Editing an antibody Fv against a Corynebacterium META domain-containing protein

Target, a META domain-containing protein from Corynebacterium: MSDTSPDSPTDSPTDFTGTWVDPDGKGYLSFDGDGGITGSDACNGITTTYSVDGTTATVEPFPTTMMACGDGWSQWLLGVSTVELGDGALTVLGRDGEELGTLVPGSEPGDKPE

Starting Fv, numbered sequentially along each chain: VH: QVQLVQSGAEVKKPGSSVKVSCKASGDTFNNYIYSWVRQAPGQGLEWMGGILPIYDVTNYAPKFQDTVTITADKSTNTVYMEMRSLRSEDTAVYYCASGDTDSDRKNALDPWGQGTLVTVSS VL: QSALTQPASVSGSPGQSITISCTGTSSDVGLLDFVSWYQQHPGKAPKLMIFDDSKRPSGVSNRFSGSKSGNTASLTISGLQVEDEADYYCSSLDFNNSETVFGGGTKLTVL

Predicted complex (target, then binder):
């Protein structure tokens, strides 16, 4: 009996796992694959947890500093409530379901040369 | 230049609640981060929490997390601080202050409201 | 308990320079970045004097300067005037608790 629905998240153990970056800024979220998130809007740190239901991850509310950041400020990322995985990207949604922005696979931005 | 005008002084009994308003003038309300800072008589400044109204993001100092709610009404350019279960120790001047929109300024509160005295006594 | 330590009071005479220190109790607090200083006269709201460790907002006299070395930030007031008599607060971020913190304040007396 074949199932035409998308497979469960366990069939893709790296669906959310990894680092997802704002292509227009320095904001990012890094999912550890075990319910943990770290990230930043550029200068304010994000540390929180997530739970997965299908292609949706619900992000727990988190405290953060509220600095005005400089260049590359992904301010909208502080509003994250859920993320939707699709087409290799995360659509980031706020508490009322409004779309805030998109994150794509990448590496932590803003690295300085040594 | 943004100006912050706060509601008037309040006298409250222990166990009650207070809601202080802070109205922002100017054209950049949605881009400002707003903080609430209190000062008990003869004491220093104590940050209570803040709000980013455009995304309705709030953060609280751990001491105030269970008793304070900060909200914003974008249609009236007003930020509110509500404190519940008031105690006599909560007698203080309560200030609102906004973060500067200048991208080169971090951790800078400018301007400040005039302050609202809340007196909690039986 | 403040994460930022300031002397309770300092004093000086008109025309002198004085320095107020602000020392973090942990190197992880972020005190050493983005330090701001506020002046508060009795009955008045605080006024931003210094931000980002050493920068002055428009309209603040160049007699006020900020600096940072190691885990200590300093506010220096040169050419002291009677009107400088006020309480002074430093402020920084505490990244461990995701909050803004103030120092305990320093009362400057001009004699």
């Amino acid at each position: 009996m074949s199932d035409t629905s998308p497979d469960s998240p366990t069939d893709s153990p790296t669906d959310f796992t990894g680092t997802w970056v704002d292509p227009d800024g320095k904001g990012y979220l890094s999912f550890d694959g075990d319910g943990g998130i770290t990230g930043s809007d550029a200068c304010n740190g994000i540390t929180t947890t997530y739970s997965v239901d299908g292609t949706t991850a619900t992000v727990e509310p988190f405290p953060t500093t509220m600095m005005a950041c400089g260049d590359g400020w992904s301010q909208w990322l502080l509003g994250v409530s859920t993320v939707e995985l699709g087409d290799g990207a995360l659509t980031v949604l706020g508490r009322d379901g409004e779309e805030l922005g998109t994150l794509v696979p990448g590496s932590e931005p803003g690295d300085k040369p040594e | 230049q943004v100006q912050l005008v706060q509601s008037g002084a309040e006298v409250k009994k222990p166990g009650s609640s207070v809601k202080v308003s802070c109205k922002a003038s100017g054209d950049t309300f949605n881009n400002y981060i707003y903080s609430w800072v209190r000062q008990a008589p003869g004491q220093g400044l104590e940050w209570m929490g803040g709000i980013l109204p455009i995304y309705d993001v709030t953060n609280y100092a751990p001491k105030f997390q269970d008793t304070v709610t900060i909200t914003a009404d974008k249609s009236t350019n007003t930020v509110y601080m509500e404190m519940r279960s008031l105690r006599s120790e909560d007698t203080a001047v309560y200030y609102c202050a906004s973060g500067d929109t200048d991208s080169d300024r971090k951790n800078a509160l400018d301007p400040w409201g005039q302050g609202t005295l809340v007196t909690v006594s039986s | 308990q403040s994460a930022l330590t300031q002397p309770a009071s300092v004093s000086g005479s008109p025309g002198q320079s004085i320095t107020i220190s602000c020392t973090g109790t942990s190197s992880d607090v972020g005190l050493l970045d983005f330090v701001s200083w506020y002046q508060q006269h009795p009955g008045k709201a605080p006024k931003l004097m210094i931000f980002d460790d050493s920068k002055r907002p428009s309209g603040v006299s160049n007699r006020f300067s900020g600096s940072k070395s190691g885990n200590t930030a300093s506010l220096t007031i040169s050419g002291l005037q009677v009107e400088d008599e006020a309480d002074y607060y430093c402020s920084s971020l505490d990244f461990n608790n995701s909050e803004t913190v103030f120092g305990g304040g320093t009362k400057l007396t001009v004699l």

All structures and effects on binding described here were computed, not measured.

1. The first variant carried VH V57Q, replacing a CDR-H2 valine that rested against target L78. Introduced into the binder, the edit gave a predicted affinity far below that of the starting design, which remained the current lead. The complex could not be modelled with confidence, so there were no new contacts to read. A polar amide was probably a poor partner for the hydrophobic leucine.

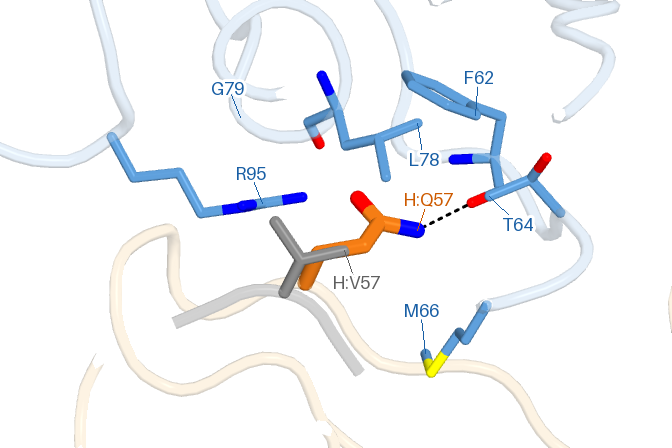
VH V57Q, with the old side chain in gray, the new one in orange and target residues, including F62, T64, M66 and L78, in blue. Here and below, any dashes link polar atoms that lie close in one sampled model; the discussion ignores those that don't recur across predictions.

2. VH G50W put tryptophan in place of a CDR-H2 glycine that only grazed target M66. In simulations of the complex, this variant bound much less favorably than the current lead and was dropped. No reliable binding geometry emerged. Glycine often occupies places with no room for a side chain, and the bulky indole may have crowded the target or neighboring binder residues.

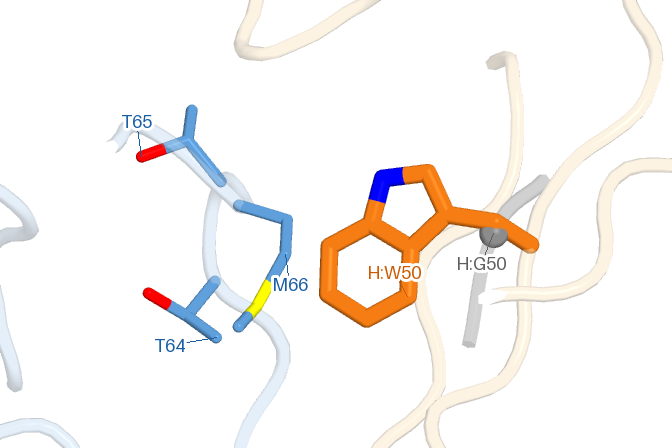
VH G50W beside target T64, T65 and M66.

3. VH Y55F removed the hydroxyl from a CDR-H2 tyrosine that lay against target Q75, W76 and L100 and whose backbone hydrogen-bonded to target R95. Introducing it was predicted to lower binding, so tyrosine stayed. Phenylalanine kept the packing partners and added target G79, but the bond to R95 was absent. Because that bond came from the backbone, any part the hydroxyl played in it was presumably indirect, perhaps through the position of the loop.

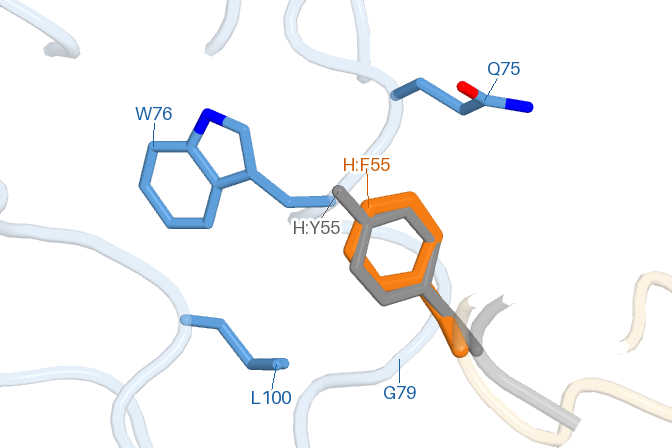
VH Y55F with target Q75, W76, G79 and L100.

4. VH D100S changed a CDR-H3 aspartate that made only glancing contact with target A68. The predicted outcome was a gain of affinity, and the variant became the current lead. Serine touched A68 just as lightly, but the adjacent VH T101 now settled against target W73. Removing the charge or shortening the side chain may have let the loop sit better, with the benefit appearing at a neighbor.

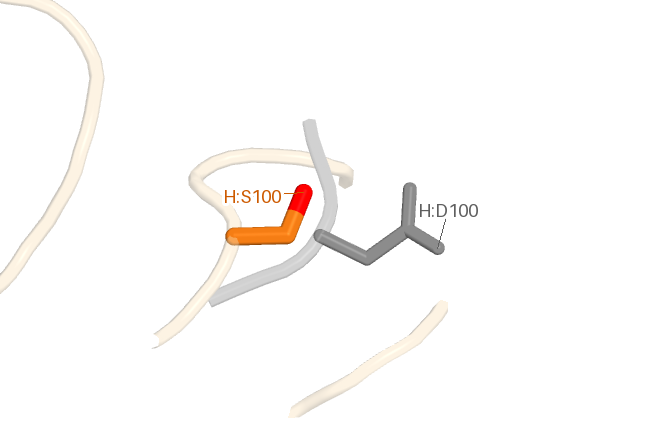
VH D100S, with no target residue near enough to be drawn.

5. VH Y55S exchanged the tyrosine lying against target Q75, W76 and L100 for a small polar residue. The edit severely compromised the computed affinity and was discarded. Serine reached only W76. Elsewhere, VH N31 gained contact with target Q75 and VH I33 with target M67, while VH N59, T101 and K106 lost their packing against target P63, W73 and A68, respectively. The ring seemed both to cover its own patch and to steady the wider interface, which a hydroxyl on a short side chain could not do.

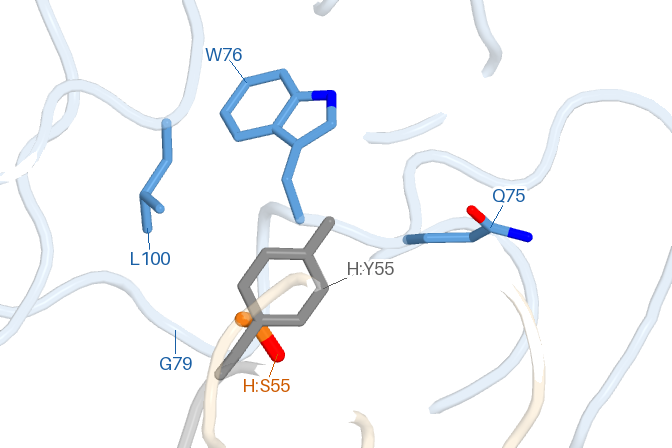
VH Y55S near target Q75, W76, G79 and L100.

6. VH V57Y placed tyrosine where valine had touched only target L78. In the modelled complex, the variant bound more favorably than the current lead and replaced it, carrying VH V57Y/D100S forward. Tyrosine kept L78, extended to target F62, T64 and M66, and hydrogen-bonded to the backbone of F62 and T64. The backbone bond from VH Y55 to target R95, missing in the previous lead, returned, although VH K106 lost contact with target A68. The likely advantage was a ring that bridged hydrophobic side chains while delivering a hydroxyl to exposed backbone.

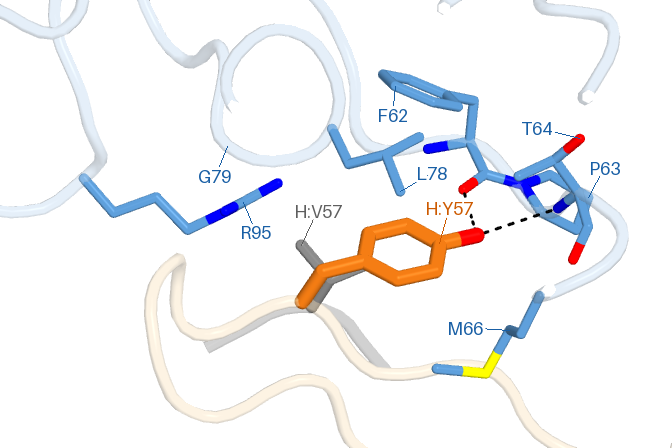
VH V57Y among target F62, T64, M66, L78 and R95.

7. VH N59E altered a CDR-H2 asparagine that sat against target P63 and M66 and hydrogen-bonded to the backbone of target T64. Introducing glutamate was predicted to lower binding sharply, and the current lead stood. The variant had no dependable modelled arrangement on the target, so contacts could not explain the loss. Glutamate is longer, charged and unable to donate a hydrogen bond as asparagine does, and any of these differences could have mattered.

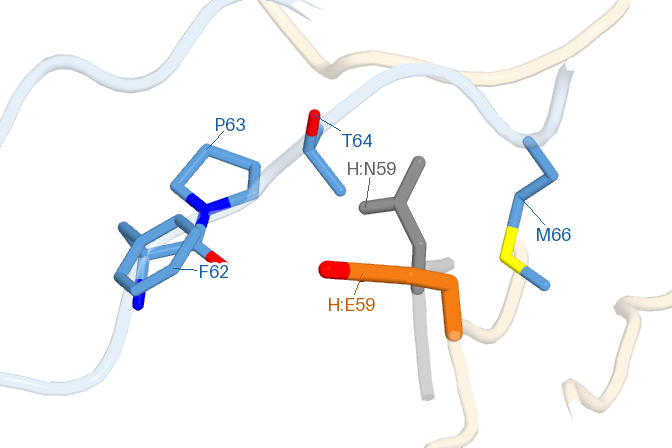
VH N59E alongside target F62, P63, T64 and M66.

8. VH Y55F was tried again, now with tyrosine at VH position 57. Before the edit, VH Y55 contacted target Q75, W76 and L100 and made its backbone bond to target R95. The prediction was a loss of affinity, and the edit was not kept. Phenylalanine again preserved the packing without the R95 bond. The same result in two backgrounds suggested that an aromatic ring alone did not fully replace tyrosine here.

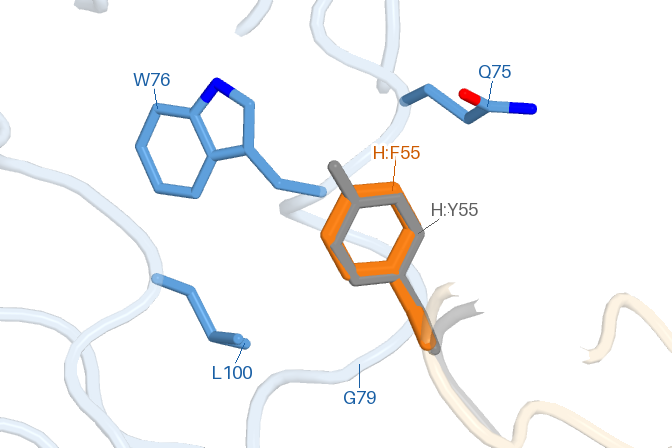
VH Y55F shown against target Q75, W76, G79 and L100.

9. VH G99L added a side chain to a CDR-H3 glycine that had no consistent contact with the target. With leucine in place, the predicted affinity improved, and VH V57Y/G99L/D100S became the current lead. Leucine met target A68. Further along the loop, VH D104 gained packing against target C69 and G70 and a hydrogen bond to the G70 backbone. Leucine probably filled unused space, and replacing a flexible glycine may also have held the loop closer to the target.

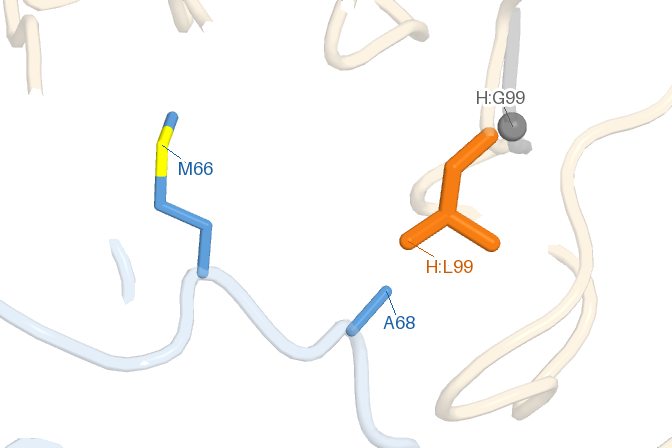
VH G99L next to target M66 and A68.

10. VH Y57A cut back the tyrosine that contacted target F62, T64, M66 and L78 and hydrogen-bonded to F62 and T64. In simulations, this variant bound far less favorably than the current lead and was set aside. Alanine retained only the contact with L78. Together with the valine and glutamine results, this suggested that the position was best served by a large ring spanning the gap between L78 and the target loop around T64.

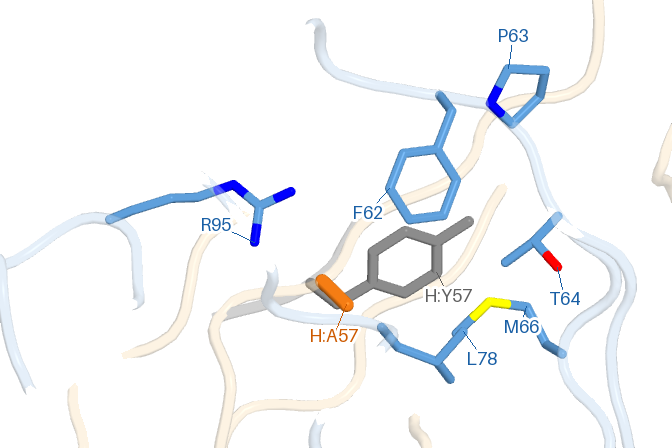
VH Y57A with target F62, T64, M66 and L78.

11. VH D104N neutralized the CDR-H3 aspartate that touched target C69 and G70 and bonded to the G70 backbone. Introducing it left predicted binding essentially intact, and the current lead was retained. Asparagine kept both the packing and the hydrogen bond at G70 but no longer touched C69. Neither the negative charge nor that contact with C69 appeared to contribute much.

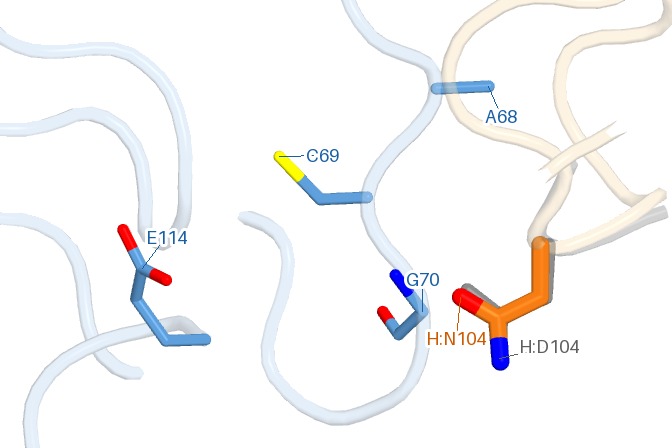
VH D104N near target A68, C69 and G70.

12. VL F95Y added a hydroxyl to a CDR-L3 phenylalanine lying against target T65 and M67. The predicted outcome was no appreciable change in affinity, so the edit was not carried forward. Tyrosine held T65 but lost M67, and VH D104 lost its contact with target C69. Other binder residues, including VL F34 and L93, still covered M67, which may explain the tolerance.

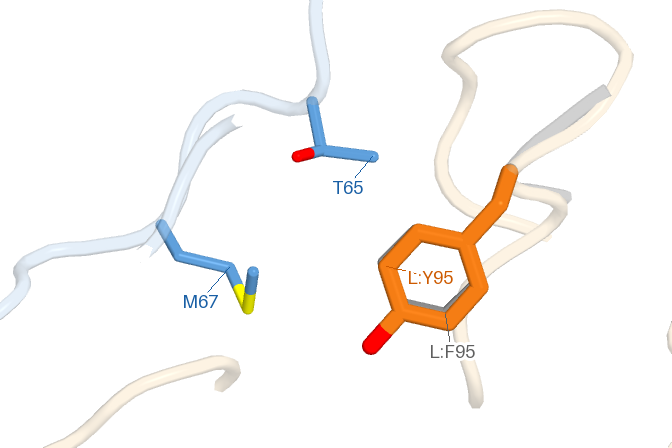
VL F95Y beside target T65 and M67.

13. VL S98A took the hydroxyl off a CDR-L3 serine that rested on target P63 and T64. The computed affinity was roughly conserved, and the current lead stayed as it was. Alanine made the same contacts, while VH D104 again slipped off target C69. A small side chain seemed sufficient here, with or without a polar group.

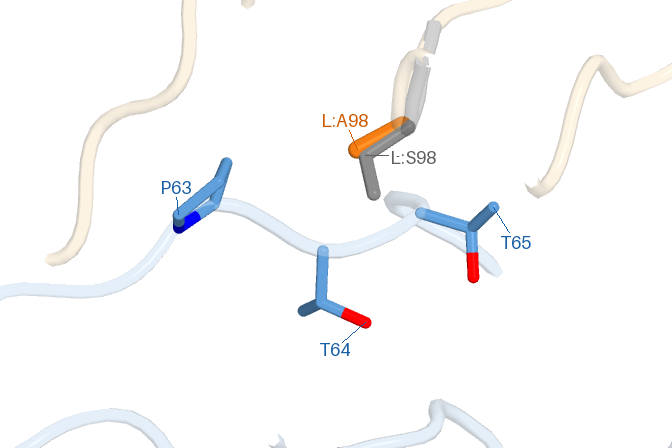
VL S98A alongside target P63, T64 and T65.

14. VH Y55I substituted a branched aliphatic residue for the tyrosine that met target Q75, W76 and L100 and, through its backbone, R95. In the modelled complex, the variant bound less favorably than the current lead and was dropped. Isoleucine gave up all those partners for target L78 and G79, and VH D104 lost its hold on target C69 and G70, including the hydrogen bond. Hydrophobicity alone was apparently not enough, since reaching the original patch seemed to require a longer, flatter side chain.

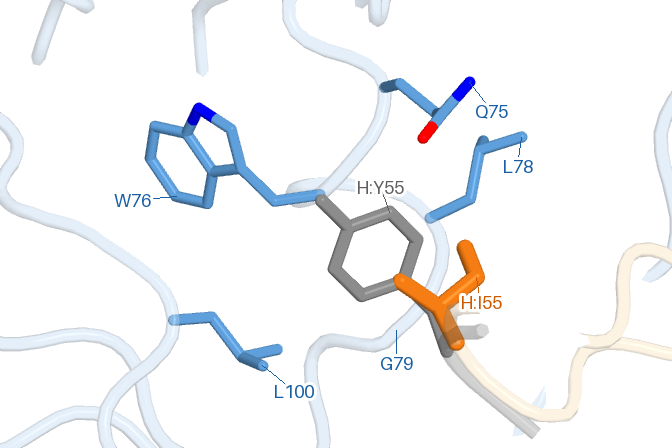
VH Y55I among target Q75, W76, L78, G79 and L100.

15. VH N59W put an indole in place of the asparagine that contacted target P63 and M66 and bonded to the target T64 backbone. Introducing it was predicted to lower binding greatly, and asparagine stayed. Tryptophan hydrogen-bonded to the backbone of target T64 and T65 and lay against T65, M66 and L78, but left P63. VH Y57 also lost target M66, and VH D104 lost target C69. These contacts did not readily explain so large a loss, though the indole may have competed with VH Y57 for space.

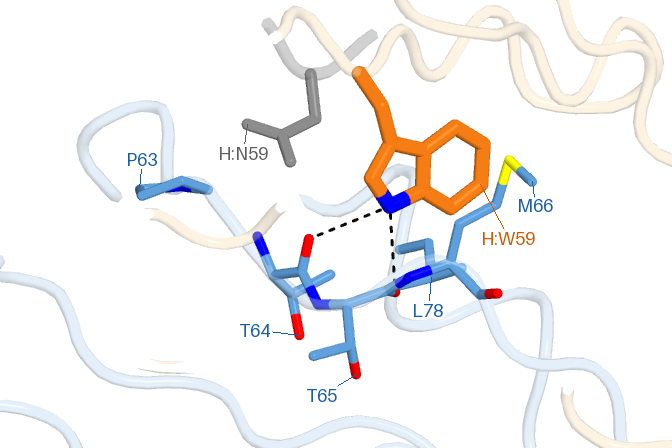
VH N59W with target P63, T64, T65, M66 and L78.

The best design overall was VH V57Y/G99L/D100S, with VL unchanged. Its interface was modelled with confidence, and it was predicted to bind far better than the starting Fv.

Final sequence: VH: QVQLVQSGAEVKKPGSSVKVSCKASGDTFNNYIYSWVRQAPGQGLEWMGGILPIYDYTNYAPKFQDTVTITADKSTNTVYMEMRSLRSEDTAVYYCASLSTDSDRKNALDPWGQGTLVTVSS VL: QSALTQPASVSGSPGQSITISCTGTSSDVGLLDFVSWYQQHPGKAPKLMIFDDSKRPSGVSNRFSGSKSGNTASLTISGLQVEDEADYYCSSLDFNNSETVFGGGTKLTVL

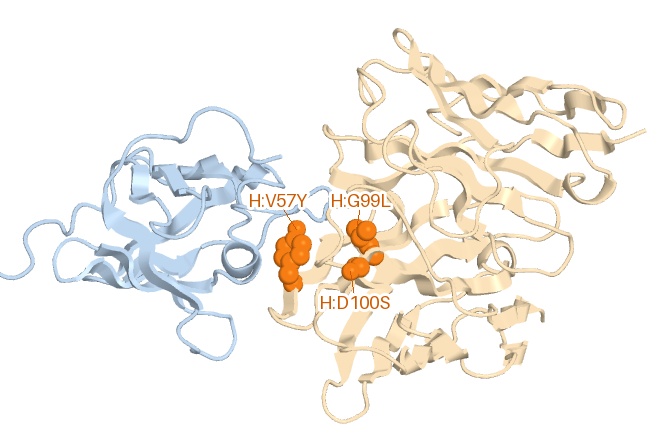
The whole final complex, with the target in pale blue, the binder in pale orange and the side chains changed by VH V57Y/G99L/D100S as orange spheres.

The predictions favored a binder that covered the target loop from F62 to G70 and the helical patch at Q75, W76 and L78, with CDR-H2 carrying much of the interface. At VH 55, tyrosine did better than phenylalanine or isoleucine and far better than serine. VH 57 also favored tyrosine, which combined broad packing with hydrogen bonds to the target backbone. VH 59 favored the compact, neutral amide of asparagine.

In CDR-H3, the predictions favored a hydrophobic leucine at VH 99 against target A68, and serine over aspartate at VH 100. VH 104 accepted aspartate or asparagine, VL 95 phenylalanine or tyrosine, and VL 98 serine or alanine. The changes to avoid, given their large predicted losses, were small side chains in place of either of these CDR-H2 tyrosines, glutamine at VH 57, a negative charge at VH 59, and the bulk of tryptophan at VH 50 or VH 59.